# Mutations in a minibinder against a polymerase nucleotidyl transferase domain-containing protein

The target is a polymerase nucleotidyl transferase domain-containing protein, possibly one domain of it.

Target sequence: MLTHDLIQAAVQKLVALAHPTRVILFGSYARGEAGEDSDIDLLVVEPRVENRGAEMVRLRRAIGRVGTGVDVLVYSEEEVARRGQVPGTVIYWALREGKTLYDARA

Starting minibinder sequence: QSDPYILDYFFDLVDFAGDKELVQAVIDGYKNMSPDARKMLDKVMKAIGLDANAAFNELVSLVKKGDVKGAKEVMDKIDEKAIKYFRSQ

This is the structural model for those sequences.
């Protein structure tokens, strides 16, 4: 199974389920350091998020496994704006090292 | 960097309140962080006037007893202080 195809399928499903403003690949796959046991790390940015935990569980459950583990993190646009410049957060590193795979505003 | 998300443990703990499995995953991650990540966390937290373990344990206690409002108030203080600290760098 081609990793690119797995990532694209996951992104297409996330877009349909969450209507995000952005989906960003980050972590080892974005850095080109992924091994066979590496999870695909996706950061989903939505216009608003009422309950991050519930939304993450909903999306992770809907995607399931796609040949490898897929880890989904969810943030609102407001959280991205607040923490995008704070080292020590996943948002900071996703914005600097990640690859934007979907952008509703592009 | 093996664990660059050192502040997220505090934010996630509160954001996931009410979901026992997500909360436990955050607790486990915090306890198992690498020595280098631990040093960095302690340095940052000390710079904003806090002890990392004490702050994290207080948040765990508040979340577990269902005091989500109290937990969010503590988390908002950490968030505000961290943002100010890094903007001054």
């Amino acid at each position: 199974m081609l990793t690119h195809d797995l990532i694209q399928a996951a992104v297409q499903k996330l877009v349909a389920l969450a209507h995000p403003t952005r989906v960003i690949l980050f972590g080892s796959y974005a850095r080109g350091e992924a091994g066979e046991d590496s999870d695909i790390d996706l950061l989903v940015v939505e216009p608003r998020v009422e309950n991050r935990g519930a939304e993450m569980v909903r999306l992770r459950r809907a995607i399931g496994r796609v040949g490898t583990g897929v880890d989904v993190l969810v943030y609102s646009e407001e959280e991205v704006a607040r923490r995008g410049q704070v080292p020590g957060t996943v948002i900071y590193w996703a914005l600097r090292e990640g690859k934007t795979l979907y952008d509703a505003r592009a | 960097q093996s664990d660059p998300y050192i502040l997220d443990y505090f934010f996630d703990l509160v954001d996931f309140a009410g979901d026992k499995e997500l909360v436990q995953a955050v607790i486990d991650g915090y306890k198992n962080m690498s020595p280098d990540a631990r040093k960095m966390l302690d340095k940052v937290m000390k710079a904003i006037g806090l002890d990392a373990n004490a702050a994290f344990n207080e948040l765990v206690s508040l979340v577990k007893k269902g005091d989500v409002k109290g937990a969010k108030e503590v988390m908002d203080k950490i968030d505000e202080k961290a943002i100010k600290y890094f903007r001054s760098q």

Every structure and binding outcome here is a prediction from computer modelling, not a measurement.

1. Introduced into the starting design, D15L/F16D produces a large predicted loss in binding. Both positions lie in the binder's first helix, where Asp15 forms a salt bridge with target Arg52 and Phe16 rests against target Arg52, Gly53 and Met56. The variant cannot be placed reliably on the target, so its contacts are unknown. It gives up a charge pair and an aromatic ring together, and neither mutation can be blamed alone.

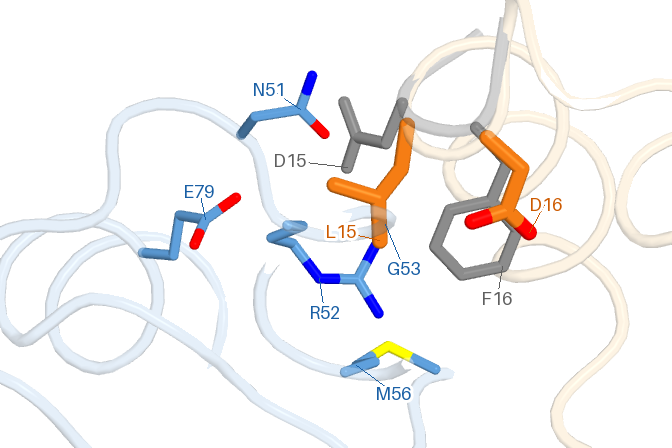
D15L/F16D laid onto the earlier pose, with old side chains in gray, new ones in orange and target residues, including Arg52, Gly53 and Met56, in blue. The close-ups each come from a single predicted structure, whose polar contacts are dashed; the text follows the consensus of the predictions, so the two can differ.

2. All told, the D15W/D19F variant is predicted to bind much more weakly than the starting design. Binder Asp15 trades the carboxylate that pairs with target Arg52 for a bulky indole, while binder Asp19, a loop residue that only grazes target Val57, becomes aromatic too. No dependable bound arrangement emerges. Crowding at position 15 is plausible, but this candidate does not separate the two mutations.

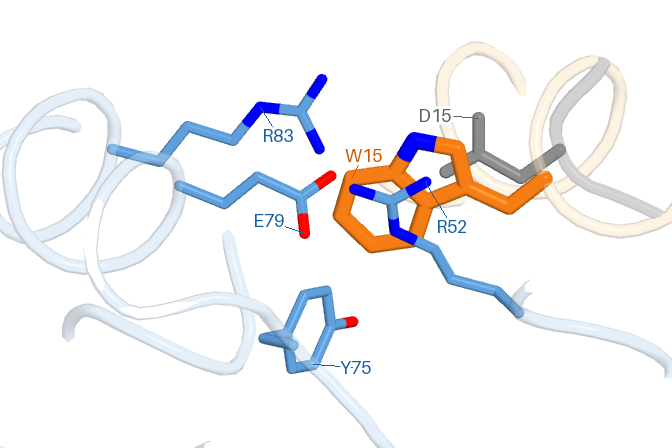
D15W with target Arg52, Tyr75, Glu79 and Arg83.

3. The D8V variant versus the running best, still the starting design: the variant is modelled to bind far more weakly. In the first helix, binder Asp8 sits against target Thr89 and Val90 and hydrogen bonds to the Val90 backbone. A valine side chain cannot make that bond. The model finds no convincing placement for this candidate, which suggests that the polar contact helps anchor the helix to the target loop.

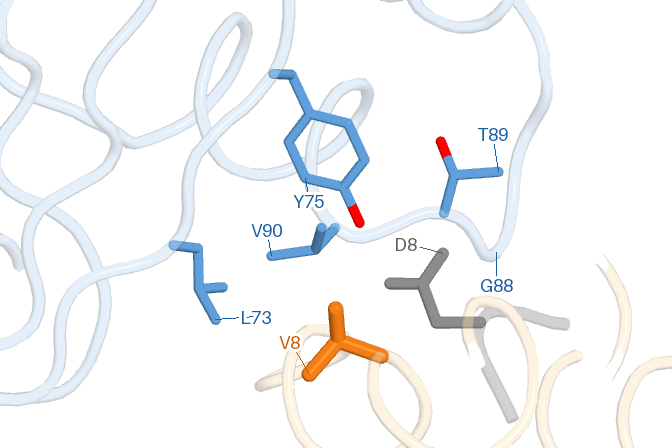
D8V with target Gly88, Thr89 and Val90.

4. For the P4K variant, predicted binding to the target improves. Pro4, in the binder's N-terminal loop, contacts target Trp93. Lys4 keeps that contact and adds a backbone hydrogen bond to Trp93 and a salt bridge with target Glu97, while binder Phe11 gains contact with target Thr89. Lysine's long chain can lie against a ring while its amine reaches an acid, which apparently outweighs the like charge of nearby target Arg31. P4K is carried forward.

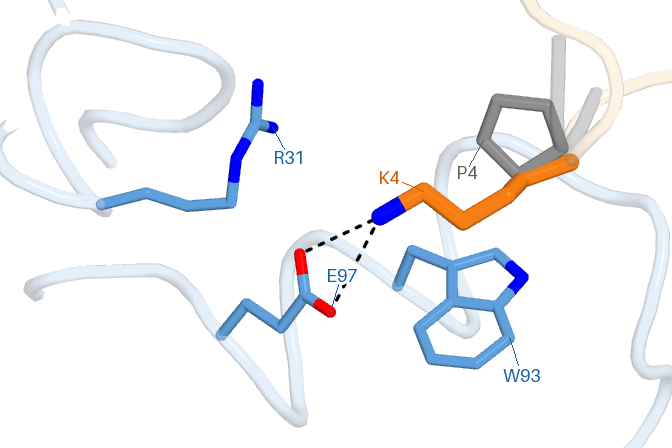
P4K with target Arg31, Trp93 and Glu97.

5. The D15G change seems to help, with tighter computed binding. In the running best, binder Asp15 forms salt bridges with target Arg52 and Arg83 but also lies near the negative charge of target Glu79. Gly15 gives up those bridges and makes a backbone-to-backbone hydrogen bond with target Gly53. Removing the side chain may relieve repulsion and let the first helix approach more closely. The running best becomes P4K/D15G.

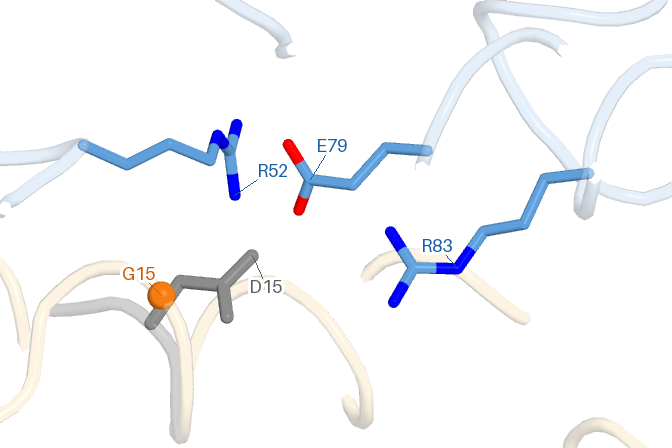
D15G with target Arg52, Glu79 and Arg83.

6. Introduced into the running best, F16Q produces a large loss in predicted binding. Binder Phe16 covers Gly53 and Met56 on a target helix, where the absence of a side chain on glycine leaves room for a flat ring beside the methionine. With glutamine, the complex has no trustworthy model. A flexible, polar amide is probably a poor substitute on this nonpolar patch.

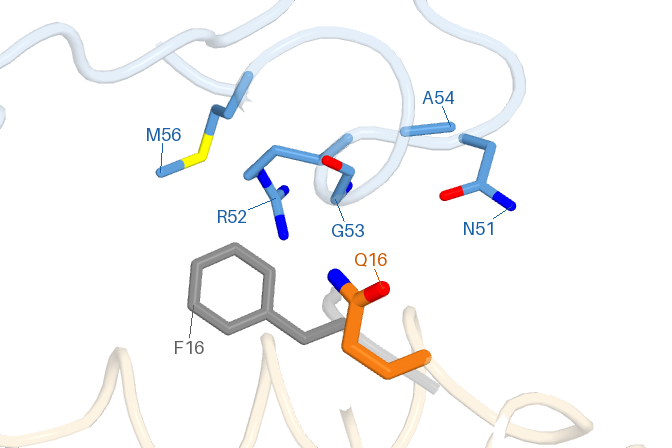
F16Q with target Arg52, Gly53 and Met56.

7. All told, the F11D/I83Q variant is expected to bind much more weakly than the running best. Binder Phe11, in the first helix, lies against target Arg83 and Thr89, and binder Ile83, in the fifth, against target Arg82 and Val86. Asp11 forms salt bridges with target Arg52 and Arg83 and a hydrogen bond to target Tyr75, whereas Gln83 only skims the surface. The new polar contacts apparently cannot replace the two hydrophobic side chains, though each mutation's share is unknown.

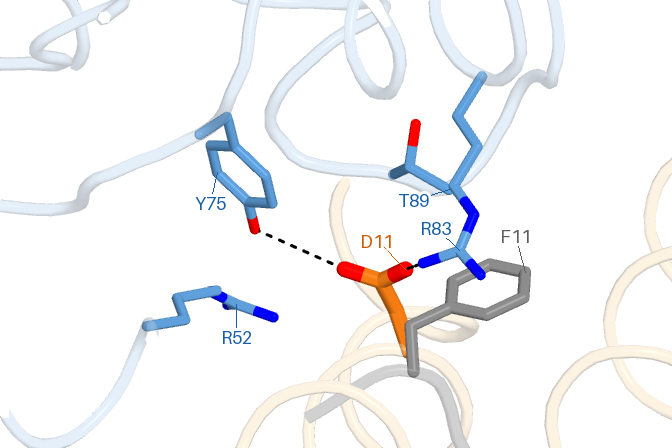
F11D with target Arg52, Tyr75, Arg83 and Thr89.

8. The F11L variant versus the running best: the variant is predicted to bind more weakly. Binder Leu11 touches the same target residues as phenylalanine, Arg83 and Thr89, and binder Asp76 even gains a backbone hydrogen bond to target Arg82. The contacts therefore do not explain the loss. One possibility is that a flat ring fits against arginine better than a branched aliphatic group does.

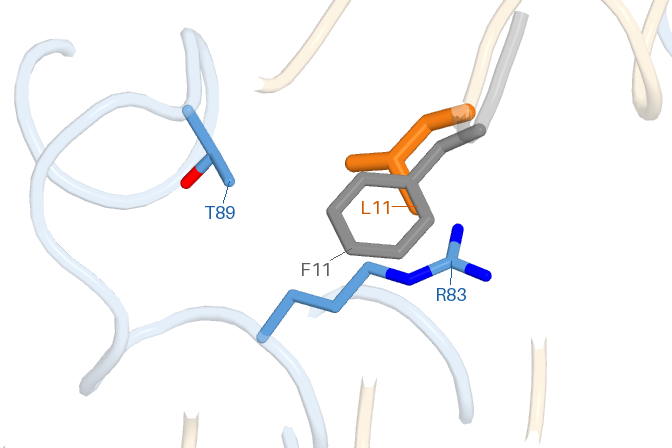
F11L with target Arg83 and Thr89.

9. For the G15N variant, computed binding deteriorates sharply. Binder Asn15 leans on target Arg52, but the main-chain hydrogen bond between binder Gly15 and target Gly53 is gone. Asparagine is neutral, so charge repulsion alone is unlikely to explain the advantage of glycine over aspartate. The simpler inference is that a side chain here obstructs the close approach of the two backbones.

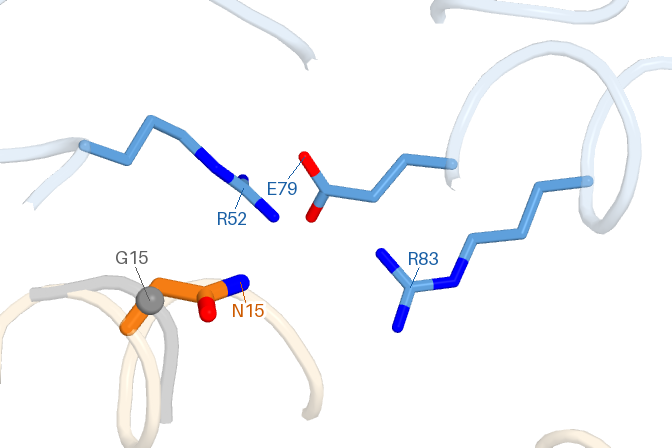
G15N with target Arg52, Glu79 and Arg83.

10. The L7I/D79R change seems to hurt predicted binding badly. Binder Ile7, in the first helix, keeps leucine's backbone hydrogen bond with target Gly88 and adds contacts with target Val86 and Thr89. In the fifth helix, Arg79 loses the salt bridges that binder Asp79 makes with target Arg82 and Arg83. Binder Asp12 picks up target Arg83, but binder Gly15, Leu22 and Phe86 each lose an interaction. Charge reversal beside two arginines is the likelier cause, although it is not tested alone.

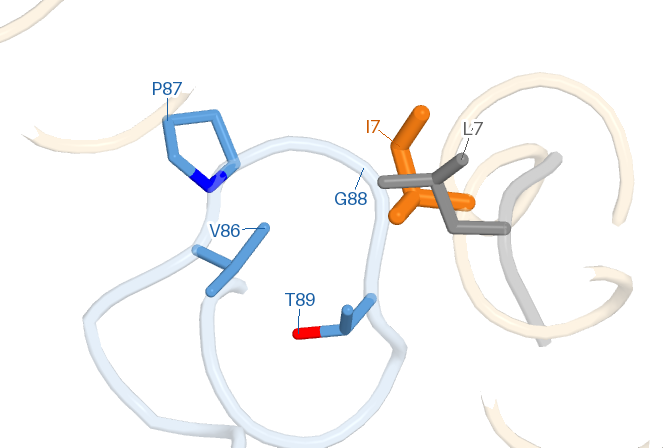
L7I with target Val86, Pro87, Gly88 and Thr89.

11. Introduced into the running best, L22I/I83V produces a large loss in modelled binding. Leu22, in the binder's second helix, reaches target Gly53 and Met56, whereas Ile22 makes no lasting contact. Binder Val83 retains target Val86 but loses target Arg82, and the bond from binder Gly15 to target Gly53 disappears. Both mutations preserve hydrophobic character, so the loss probably reflects side-chain shape and reach.

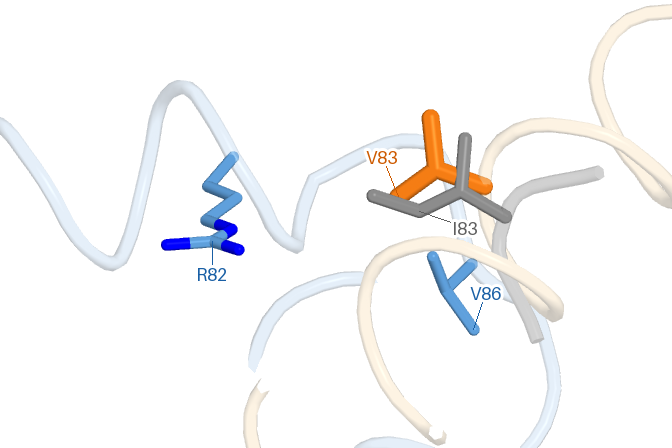
I83V with target Arg82 and Val86.

12. All told, the L7N variant is predicted to bind far more weakly. Binder Asn7 preserves the backbone hydrogen bond with target Gly88 but lacks leucine's packing against it. Other contacts rearrange: binder Lys4 loses its packing with target Trp93 and its bridge to Glu97, binder Phe11 exchanges target Thr89 for Arg52, and binder Asp8 pairs with target Arg83. Leucine may therefore help seat the whole N-terminal segment.

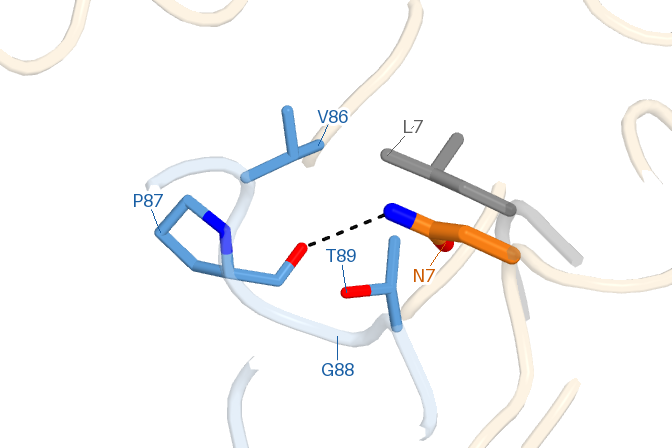
L7N with target Val86, Pro87, Gly88 and Thr89.

13. The F16D variant versus the running best: the variant's computed binding is much weaker. The binder ring that covers target Gly53 and Met56 gives way to a short, charged side chain, and the binder no longer settles into a credible position. Burying a carboxylate on this patch is probably costly. The result agrees with F16Q and suggests that F16D could suffice to explain candidate 1, without showing that D15L is harmless.

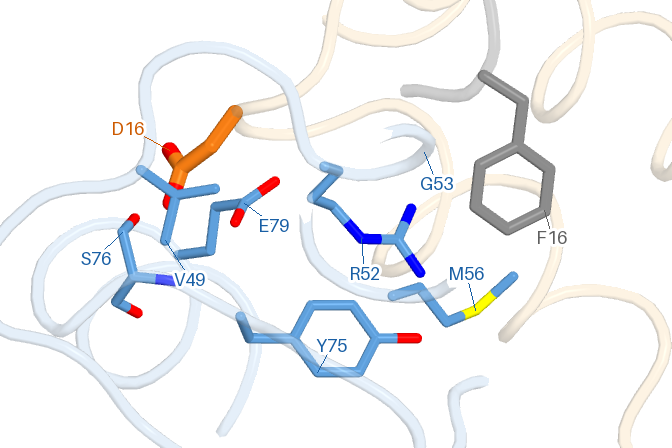
F16D laid onto the earlier pose, with target Arg52, Gly53, Met56 and Glu79.

14. For the Y5H variant, predicted binding deteriorates. Tyr5, in the binder's N-terminal loop, nestles against target Val90 and Trp93. His5 keeps only Val90, although binder Lys4 gains a main-chain hydrogen bond with target Thr89. The smaller, more polar imidazole seems unable to span both hydrophobic residues as tyrosine does.

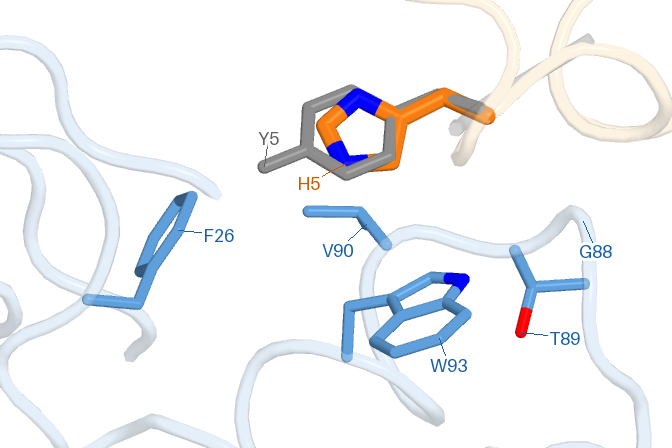
Y5H with target Phe26, Val90 and Trp93.

15. The D76A/I83V change seems to do essentially nothing to predicted binding, and it is not carried forward. In the binder's fifth helix, Ala76 drops the salt bridge that Asp76 makes with target Arg82, and Val83 only brushes target Arg82 and Val86. Unless the mutations offset each other, both sets of contacts appear dispensable. This points to L22I as the more likely source of the loss in candidate 11.

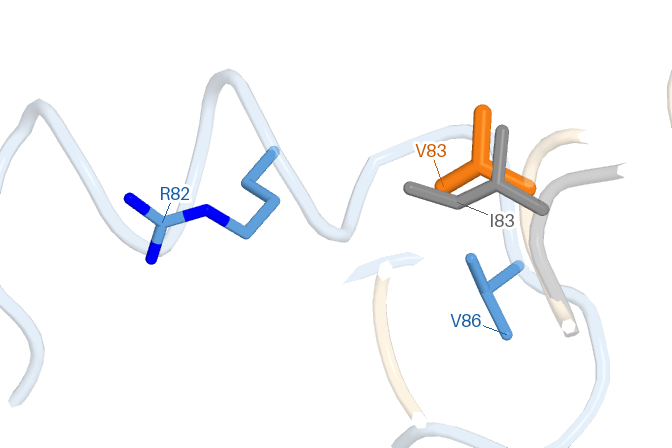
I83V with target Arg82 and Val86.

16. Introduced into the running best, D19T/L22R produces a large loss in expected binding. Binder Thr19 lacks the aspartate's glancing contact with target Val57, and binder Arg22 lacks the leucine's contacts with target Gly53 and Met56. The binder shifts on the target, and its Gly15 no longer bonds to Gly53. A charged residue is plausibly ill suited to leucine's nonpolar site, though D19T may contribute.

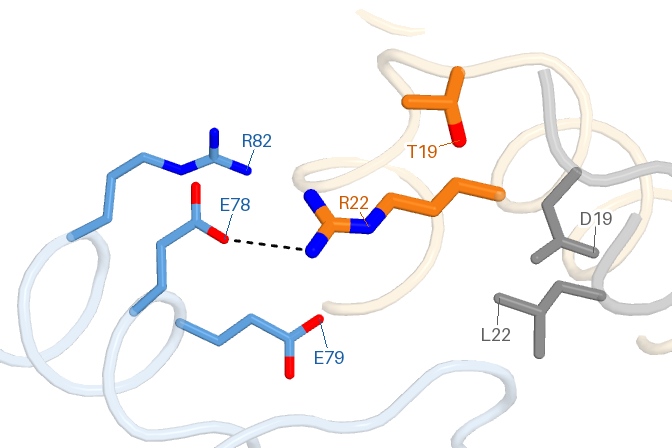
D19T/L22R with the old binder laid onto the new pose, beside target Glu78, Glu79 and Arg82.

17. All told, the I6Y/A82V variant is predicted to bind more strongly. In the binder's N-terminal loop, Tyr6 keeps the backbone hydrogen bond that Ile6 makes with target Gly88 and also lies against that glycine. Binder position 82, in the fifth helix, has only marginal contact with target Val86 before and after, and binder Phe11 loses target Thr89. An aromatic ring over the glycine could explain the gain, but neither mutation is isolated. Both are carried forward.

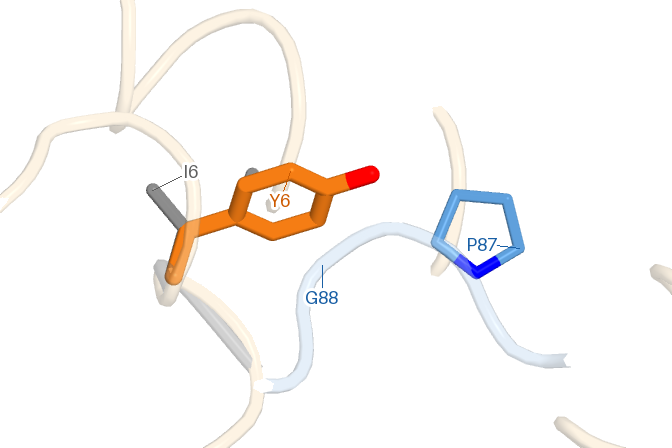
I6Y with target Pro87 and Gly88.

18. The Y5D/A17G variant versus the new running best: the variant is modelled to bind far more weakly. Binder Tyr5 contacts target Phe26, Val90 and Trp93, while binder Ala17, in a loop, has no persistent partner on the target. The variant's binding mode cannot be assigned reliably. A charge in place of the ring probably suits this hydrophobic cluster poorly, in line with Y5H, although added flexibility from Gly17 may also matter.

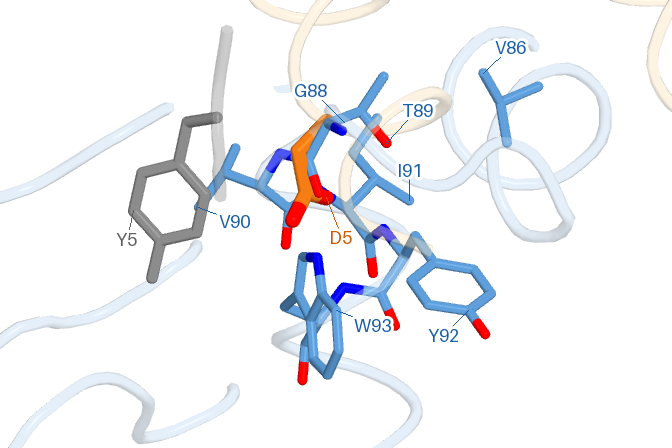
Y5D laid onto the earlier pose, with target Thr89, Val90 and Trp93.

The best design overall is P4K/I6Y/D15G/A82V, which has a confidently modelled interface and is predicted to bind far better than the starting design.

Its sequence is: QSDKYYLDYFFDLVGFAGDKELVQAVIDGYKNMSPDARKMLDKVMKAIGLDANAAFNELVSLVKKGDVKGAKEVMDKIDEKVIKYFRSQ

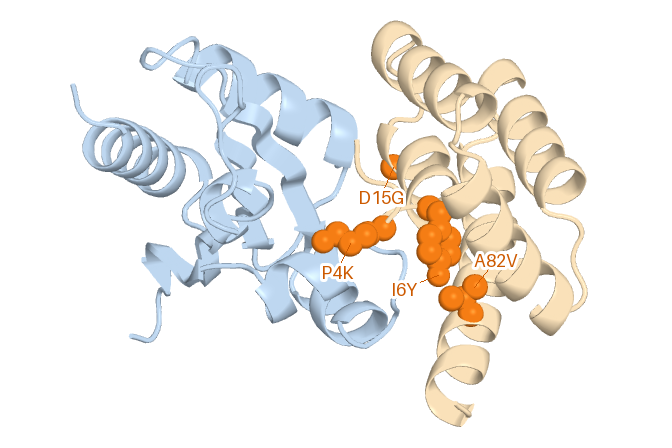
The whole final complex, with the target in pale blue, the binder in pale orange and the side chains that differ from the start as orange spheres.

The predictions favor a binder whose N-terminal segment follows the target from Gly88 to Glu97. Binder positions 6 and 7 hydrogen bond to target Gly88 through the backbone, with leucine preferred to asparagine at 7 and tyrosine favored at 6, at least alongside Val82. Binder Asp8 bonds to the target Val90 backbone, a large aromatic residue at 5 covers target Phe26, Val90 and Trp93, and lysine at 4 reaches target Glu97.

At target Gly53 and Met56, the models favor a close, nonpolar fit from binder Gly15, Phe16 and Leu22. Among the target's arginines, they favor phenylalanine at binder position 11 and retain the acidic binder residues Asp12 and Asp79, although the former is never varied and the latter only in a pair. The changes they disfavor are polar replacements at binder positions 5, 7 and 16, a side chain at 15 and, on the less certain evidence of paired mutations, a charge at 11, a charged or β-branched residue at 22 and a positive charge at 79.